# A two-helix minibinder against a cyanobacterial GGDEF domain-containing protein

The starting design was a 70-residue minibinder with two helices and an aspartate-rich stretch between them. Its target was a GGDEF domain-containing protein from Cyanophyceae.

Target sequence: MANDLQATKRLVEIIRDLCLAPSLDILMTLVGVAARELTHADGATFVLKEGDQCFYAHENAVAPLWKGQRFPLCSCICGWAINHKQAAIIEDVYSDARIPVEAYAPTFVKSLTVVPMRQNNPVGVIGVYWAERHQPLTEEVELLQVLADTTATVLDRLLGQAIPEAEARSQLEVLEHTNAKLRAEVLQRHTTEAELTRLSLTDGLTGLYNRRGFFLLANRQLLQAHRQQQSVTVFFIDVDYLKQVNDHYGHEAGDWLILGTAASLHKTFREGDIVARLGGDEFVVLAIDCADGQEVVNRLKANAEIFAQENDLSYPLSMSVGLAVSQGEGSNLTLNQLVSQADAAMYTQKQRRRQLNIAEIKASQRWGV

Starting design: MDEREEQRKELIELIFDNFEELLEEYDDDDDDDDDDDDDDDDDDESWRKFLKYFTQAMLLAIRYIDYLYR

Co-folded model of the target and the binder:
């Protein structure tokens, strides 16, 4: 158990490096090192399917194997794995009929495991090889298969393959479903709901996007809007007096302010706008082609007053709002820059409001007769 | 040239920070203090389920990010 977890942590680091690989040569080098590390093998091969042949494109081994050579699919164990769409585990290469003995006799190899890069349409194979008879652990084969599946994905990107839009939508739906199952597994292990909200792209209290969800989706929308010469407006919202409400009326009252803000945002902004809670009392919105940002802010504040009245809140739902606009005119502003500008505008307004409140309190106390 | 590639890399880093945190959080527990011995098979099954969904989510996220930045 502890070793499986440590190997999984190492696998995550490896996969991150694969996703950042800039070229096929670097990808193959990283995979060769990783495959040997994860399996304690004496050699590894990176094999590409080229029509009806296997091309041994790269190797990392204690002694030469078959780098640079091509074999028919029907003549090699990597071809077998491609055709049968499954891993092959061979404890003794001299006892398995699938092994062409003459190709292995001049090498150190006594045992091997090969896994296809993707099961539904293998684009290649990762092979690992030992100088002794060896039966890999089930866990080692599983980690090697994850490495191979990741490699197939990275290879698709490096070779310029695009997936259809319908397949991309389907994959997003499966990801959302899988993430929900991950949340369930963590909940069974832990009792802390705060840890579960980090698994998703949504905020656990409000159901809005969280910080990670906002930046993921908003970056896509910003790029699309720039391409289409549409304006982009970022709104940064801070709930006024949240600490004071929590201190006087308890945490549940503060949660009502947060929920009321989320409801007001939902009522004010359109379905296509990206609405998120960044944490605590801070919210952010990205809106496309917003003609009059101040009118939207006024409508947001009006909706917040309605929410407070409809729910009989003992205190007003008050918020400070700043906005920033990107109009596409040489605008190379990143999303972070837009958010920072909106945040700065919001903070300036909040400080001015605080100073006015202090002045009004002092003025009301001057009526000492 | 590659404001898109830089954005893709930034998103990869963010998603993997999230996956690393999740894995640390799964590991970070004291619920072993009440395990007297009887359900080792249930712990192994729970870990196998977590690992299955964890690796699936990771692979799906990578594929979707690559689609977004194709």
């Amino acid at each position: 158990m502890a070793n499986d977890l440590q190997a999984t942590k190492r696998l995550v680091e490896i996969i991150r490096d694969l996703c950042l690989a800039p070229s096929l040569d670097i990808l193959m080098t990283l995979v060769g090192v990783a495959a040997r590390e994860l399996t304690h093998a004496d050699g590894a091969t990176f094999v590409l399917k080229e029509g009806d042949q296997c091309f041994y494109a790269h190797e990392n081994a204690v002694a030469p194997l078959w780098k640079g050579q091509r074999f028919p699919l029907c003549s090699c164990i990597c071809g077998w794995a491609i055709n049968h769409k499954q891993a092959a585990i061979i404890e003794d290469v001299y006892s398995d009929a699938r092994i062409p003995v003459e190709a292995y006799a001049p090498t150190f190899v006594k045992s091997l495991t090969v896994v296809p890069m993707r099961q539904n349409n293998p684009v290649g194979v990762i092979g690992v090889y030992w100088a002794e008879r060896h039966q890999p652990l089930t866990e080692e084969v599983e980690l090697l298969q994850v490495l191979a599946d990741t490699t197939a994905t990275v290879l698709d990107r490096l070779l310029g393959q695009a997936i259809p839009e319908a397949e991309a939508r389907s994959q997003l739906e499966v990801l959302e479903h899988t993430n929900a199952k991950l949340r369930a597994e963590v909940l069974q292990r832990h009792t802390t709901e705060a840890e579960l909200t980090r698994l998703s792209l949504t905020d656990g209290l409000t159901g809005l996007y969280n910080r990670r969800g906002f930046f993921l989706l908003a970056n896509r929308q910003l790029l699309q809007a720039h391409r289409q010469q549409q304006s982009v407006t970022v709104f940064f919202i801070d709930v006024d007096y949240l600490k004071q409400v929590n201190d006087h009326y308890g945490h549940e009252a503060g949660d009502w302010l947060i929920l009321g803000t989320a409801a007001s945002l939902h009522k004010t902004f359109r379905e296509g706008d990206i609405v998120a809670r960044l944490g605590g009392d801070e919210f952010v919105v990205l809106a496309i082609d917003c003609a009059d940002g101040q009118e939207v802010v006024n409508r947001l504040k009006a909706n917040a007053e309605i929410f407070a009245q409809e729910n009989d809140l003992s205190y007003p739902l008050s918020m400070s709002v700043g906005l920033a606009v990107s109009q596409g005119e040489g605008s190379n502003l990143t999303l972070n820059q837009l958010v920072s500008q909106a945040d700065a505008a919001m903070y300036t307004q909040k400080q001015r409001r605080r100073q006015l409140n202090i002045a009004e309190i002092k003025a009301s106390q001057r009526w000492g007769v | 040239m590659d404001e898109r590639e830089e954005q893709r890399k930034e998103l990869i880093e963010l998603i993997f920070d999230n996956f690393e945190e999740l894995l640390e959080e799964y590991d970070d527990d004291d619920d072993d203090d009440d395990d007297d011995d009887d359900d080792d098979d249930d712990d192994d099954e729970s870990w196998r389920k977590f690992l299955k969904y964890f690796t699936q989510a990771m692979l799906l996220a990578i594929r979707y990010i690559d689609y977004l930045y194709r």

Binder helix 1 lay along the target's N-terminal helix, from L5 to L20, forming salt bridges with target K9 and R16. Binder helix 2 touched the same helix and also covered target surfaces at E142–R157 and I163–V186. All structures and binding outcomes described here were computed, and none was measured.

Each design was made from, and compared with, the best one so far, called the reference. Changes always refer to binder residues.

## Helix 1 and the target's N-terminal helix

E20L left predicted binding about the same, and the starting design remained the reference. The glutamate had packed against target V12 and paired with target R16. Leucine kept the V12 contact and reached target K9, but could form no salt bridge. Binder D17 and D27 also lost theirs, so the new packing may only have offset the lost charge pairs.

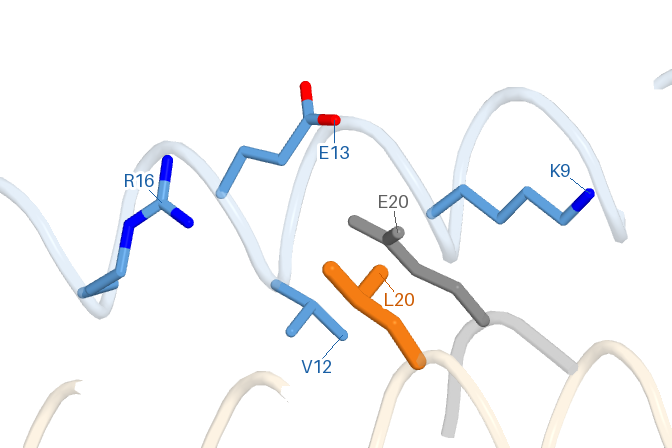
E20L beside target K9, V12, E13 and R16, with the old side chain gray, the new one orange and target residues blue. Throughout, dashed lines are the polar contacts of just the one model drawn; the description keeps to bonds found in a majority of the models.

With R8Y, predicted binding was much weaker, and the change was dropped. The arginine had hydrogen-bonded to the backbone of target C19 and rested against target R157, despite their like charges. Tyrosine kept both contacts and added a hydrogen bond to R157. These contacts do not explain the loss.

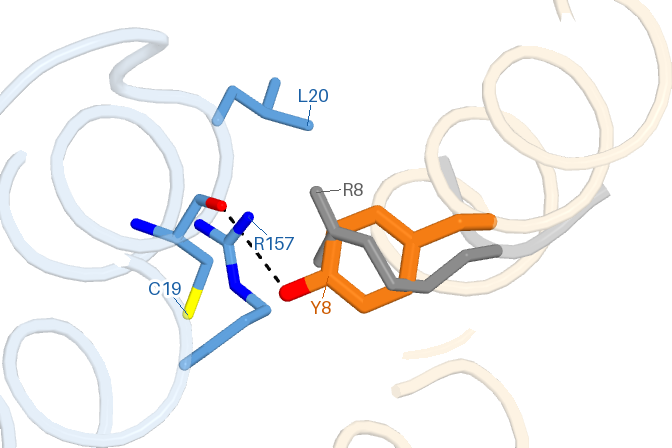
R8Y with target C19, L20 and R157.

L23I was disfavored by the calculation and set aside. Leucine had touched target L5, T8 and K9, whereas isoleucine touched only K9. Isoleucine branches closer to the backbone, which probably kept it from filling the same space.

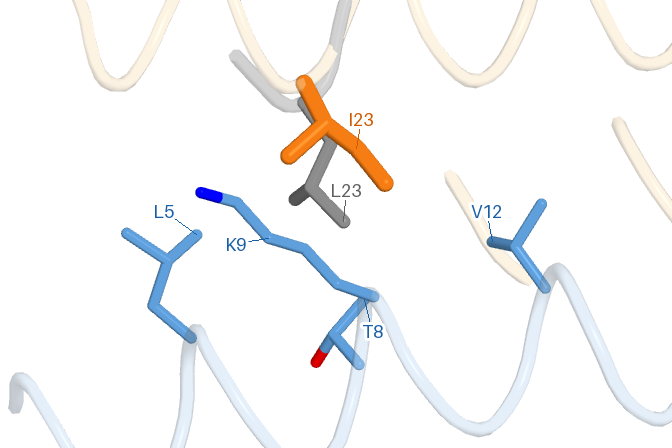
L23I with target L5, T8, K9 and V12.

## The C-terminal half of helix 2

Y67F made no appreciable difference to the modelled interface and was not kept. Both rings packed against target I163, E165 and A168, suggesting that the hydroxyl contributed little in this design.

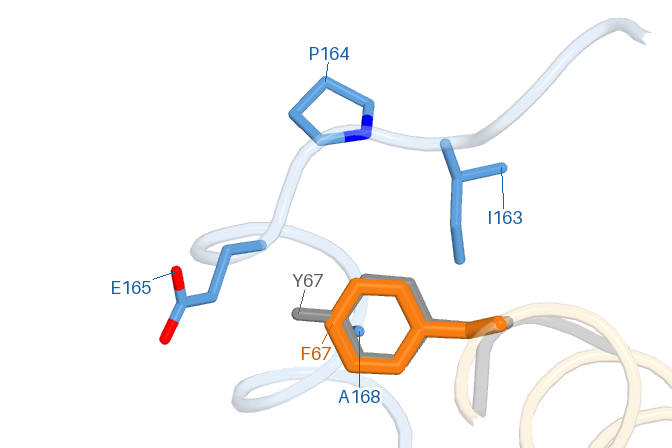
Y67F with target I163, P164, E165 and A168.

Under M58L/D66L, the modelled interface deteriorated sharply, and the pair was discarded. M58 had packed against target I15, but leucine only grazed V12 and I15. At position 66, leucine lay against target T153, V154 and R157, giving up the aspartate's salt bridge to R157. Looser packing and the lost charge pair were both plausible causes, and this design could not separate them.

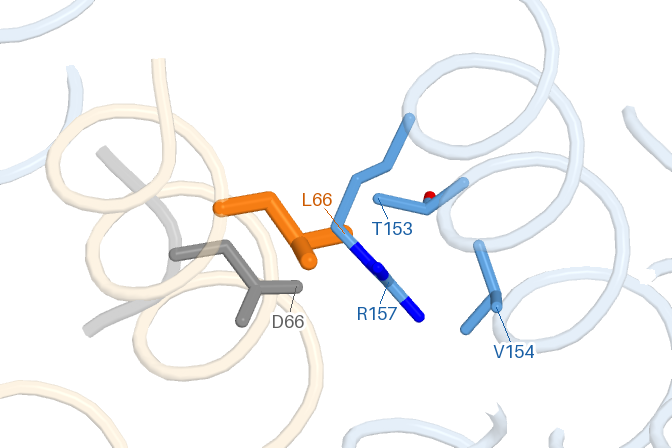
D66L with target T153, V154 and R157.

A61Q gave stronger predicted binding and became the reference. Alanine had scarcely reached target L175, while the longer glutamine packed against it. In the new reference, its amide also hydrogen-bonded to the backbone of target G204. The site appeared to suit a side chain with a nonpolar stem and a polar tip.

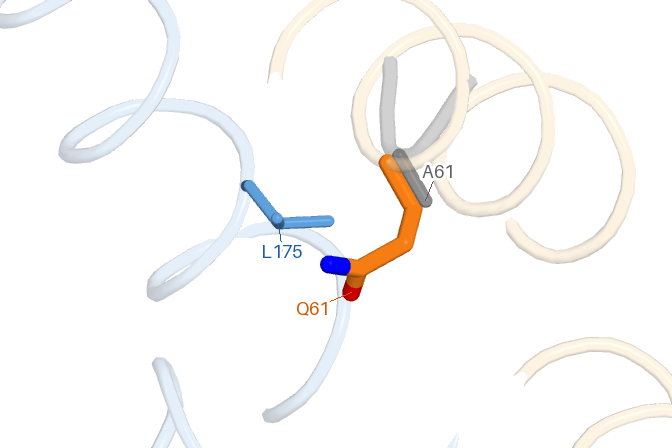
A61Q near target L175, with the old binder laid onto the new pose.

## Nonpolar positions across both helices

The modelled interaction got stronger with F16I/L51F, and both changes joined Q61 in the reference. On helix 1, F16 had covered target V12, I15, R16 and C19, and isoleucine retained only I15 and R16. On helix 2, L51 had touched target T8 alone, whereas phenylalanine also reached target L11, L143 and V146. The ring plausibly filled a hydrophobic recess between two target helices, but neither change was tested alone, so the credit belongs to the pair.

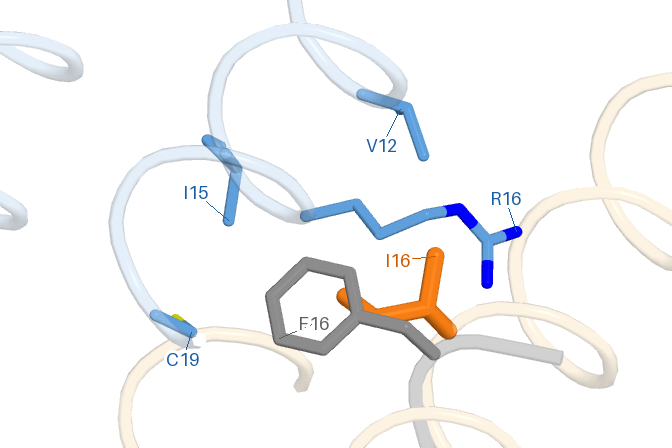
F16I with target V12, I15, R16 and C19.

L11S was neutral in the calculation and was not adopted. By this stage binder L11 made no lasting contact with the target, and serine made none either, consistent with a peripheral position.

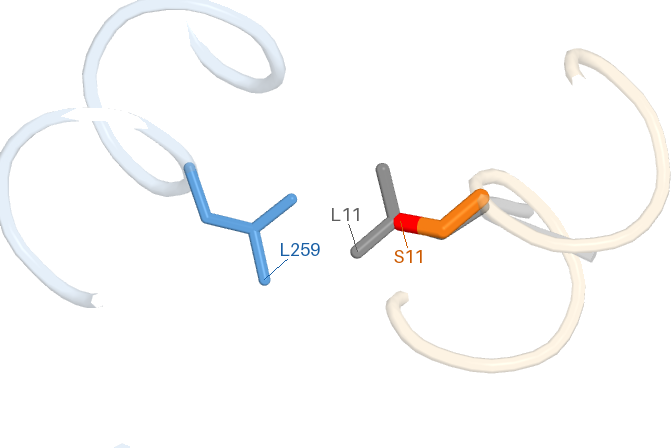
L11S with target L259.

## Contacts along the target's long helical stretch

Predicted binding held level with E25I/Y64L, leaving the reference in place. Isoleucine at position 25 preserved the backbone hydrogen bond to target H190 and the packing on L199, and added R198. Leucine at position 64 stayed against target L172 but lost the tyrosine's contact with A168 and its hydrogen bond to D255. Either both changes mattered little or their effects cancelled.

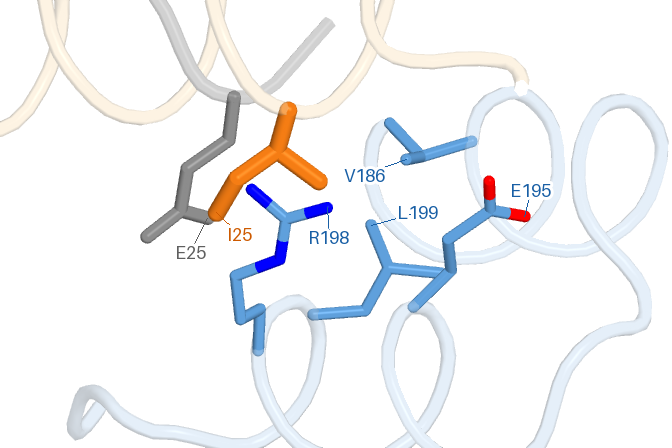
E25I with target V186, E195, R198 and L199.

E25I/Y53L left the modelled interaction essentially unchanged and was not carried forward. Position 25 again kept its contacts with target H190 and L199. Leucine at position 53 covered target T178, K181 and L182 as tyrosine had, but fell short of E185, which instead hydrogen-bonded to binder S46. An aromatic ring did not appear essential there.

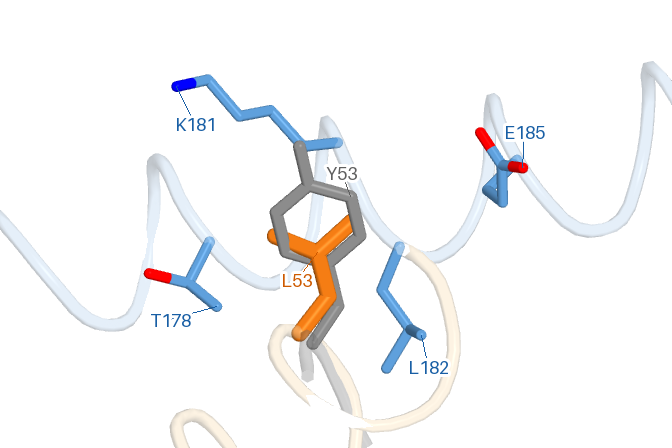
Y53L with target T178, K181, L182 and E185.

## The binder's ends, central face and margins

R4M/R70N was strongly disfavored by the calculation and was dropped. In the reference, R4 packed against target N311 and hydrogen-bonded to its backbone, while R70 touched target A162 and formed a salt bridge with E252. The variant could not be placed reliably on the target, so its contacts were unknown. The arginines may have anchored the binder's ends, though this design could not apportion the loss.

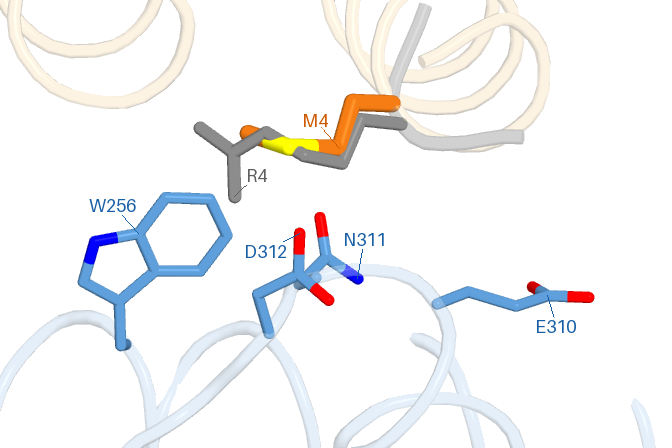
R4M near target W256, E310, N311 and D312, with the variant laid onto the earlier design's pose.

M58S was expected to hurt binding and was not retained. Methionine now packed against target V12, but serine had no persistent target contact, and binder F51 lost touch with target L11. Together with the poor reach of leucine earlier, this suggested that the site suits a long, flexible, nonpolar side chain.

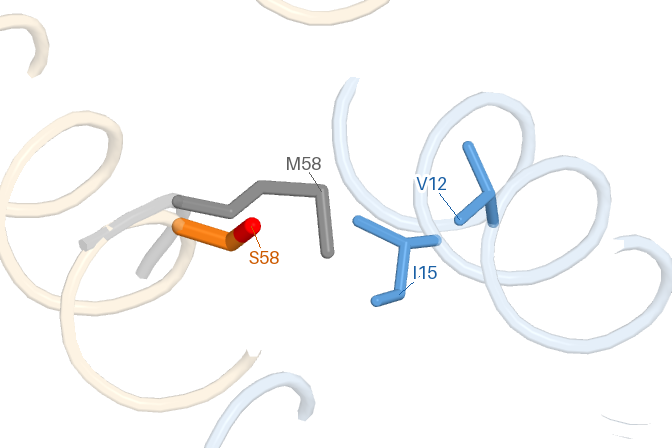
M58S with target V12 and I15.

D30I neither strengthened nor weakened predicted binding, so the reference stood. Neither residue made a sustained target contact from this position in the acidic stretch, which probably explains the indifference.

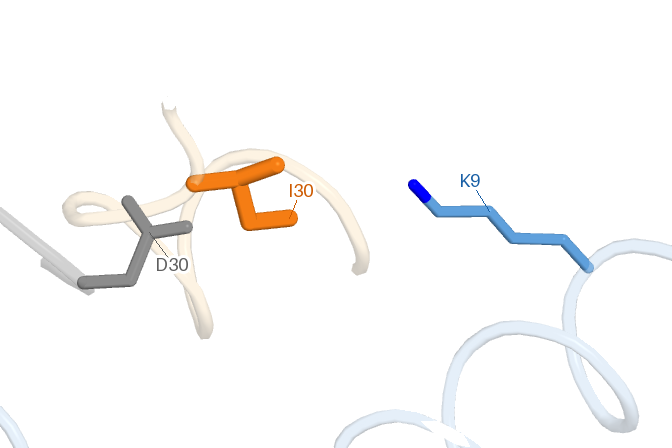
D30I with target K9, the old binder laid onto the new pose.

After L14M, the modelled interface was about as good as before, and leucine stayed. It had only brushed target T206, whereas methionine packed against target H266. That extra contact evidently added little.

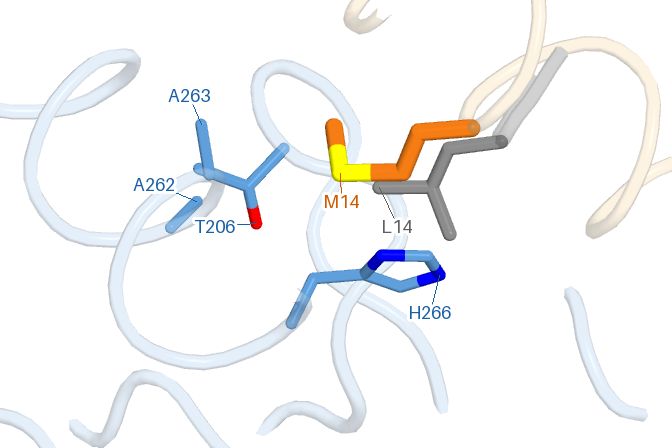
L14M with target T206, A262, A263 and H266.

The calculation showed no preference for N18Y, which was not kept. Asparagine had made a glancing contact with target G207, and tyrosine lay against target R212. Binder E21 gained a salt bridge to R212 and other packing appeared nearby, but binder F51 lost its contact with target L11, perhaps offsetting the gains.

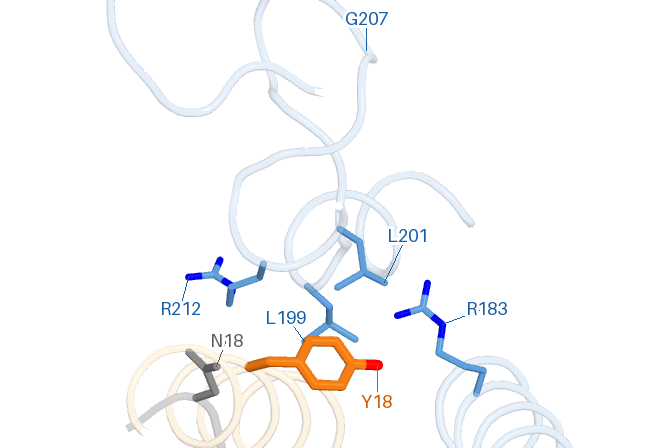
N18Y with target R183, L199, L201, G207 and R212.

R4K made predicted binding far weaker and was discarded. The binder shifted, and lysine lay against target M1 instead of bonding to the backbone of N311. Binder W47 lost target M1, and binder Y53 lost target T178 and E185. Because lysine keeps the positive charge, the site probably depends on arginine's reach and hydrogen-bonding geometry, a reading that also fits the earlier design containing R4M.

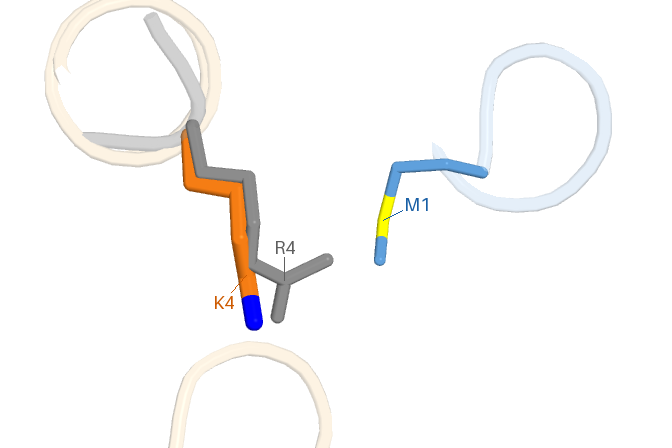
R4K with target M1, the old binder laid onto the new pose.

## What the target asks of a binder

The best design overall carried F16I/L51F/A61Q. Its predicted binding was stronger than that of the starting design, and its interface was modelled with confidence.

Final design: MDEREEQRKELIELIIDNFEELLEEYDDDDDDDDDDDDDDDDDDESWRKFFKYFTQAMLLQIRYIDYLYR

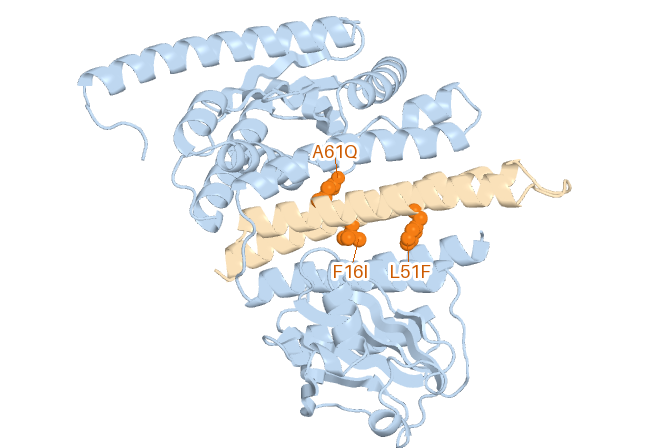
The final complex, with the target pale blue, the binder pale orange and side chains that differ from the start shown as orange spheres.

The predictions favor a nonpolar face against the target's N-terminal helix. On the binder, this means leucine at 23, methionine at 58, and isoleucine at 16 together with phenylalanine at 51, whose ring reaches toward target L143 and V146. Glutamine is favored over alanine at 61, between target L175 and the G204 backbone. Binder W47, F50, F54, L59 and L60 also pack against the target, though they were never varied.

Around this face, the predictions favor arginine at binder positions 4 and 8, each bonding to the target backbone. Binder D66 and R70, paired with target R157 and E252, are prudent to keep, although each was changed only alongside another residue. Binder positions 11, 14, 18, 20, 25, 30, 53, 64 and 67 tolerated the substitutions tried, without predicted gain. The calculations argue against replacing R4, even with lysine, placing tyrosine at 8 or isoleucine at 23, and shortening M58.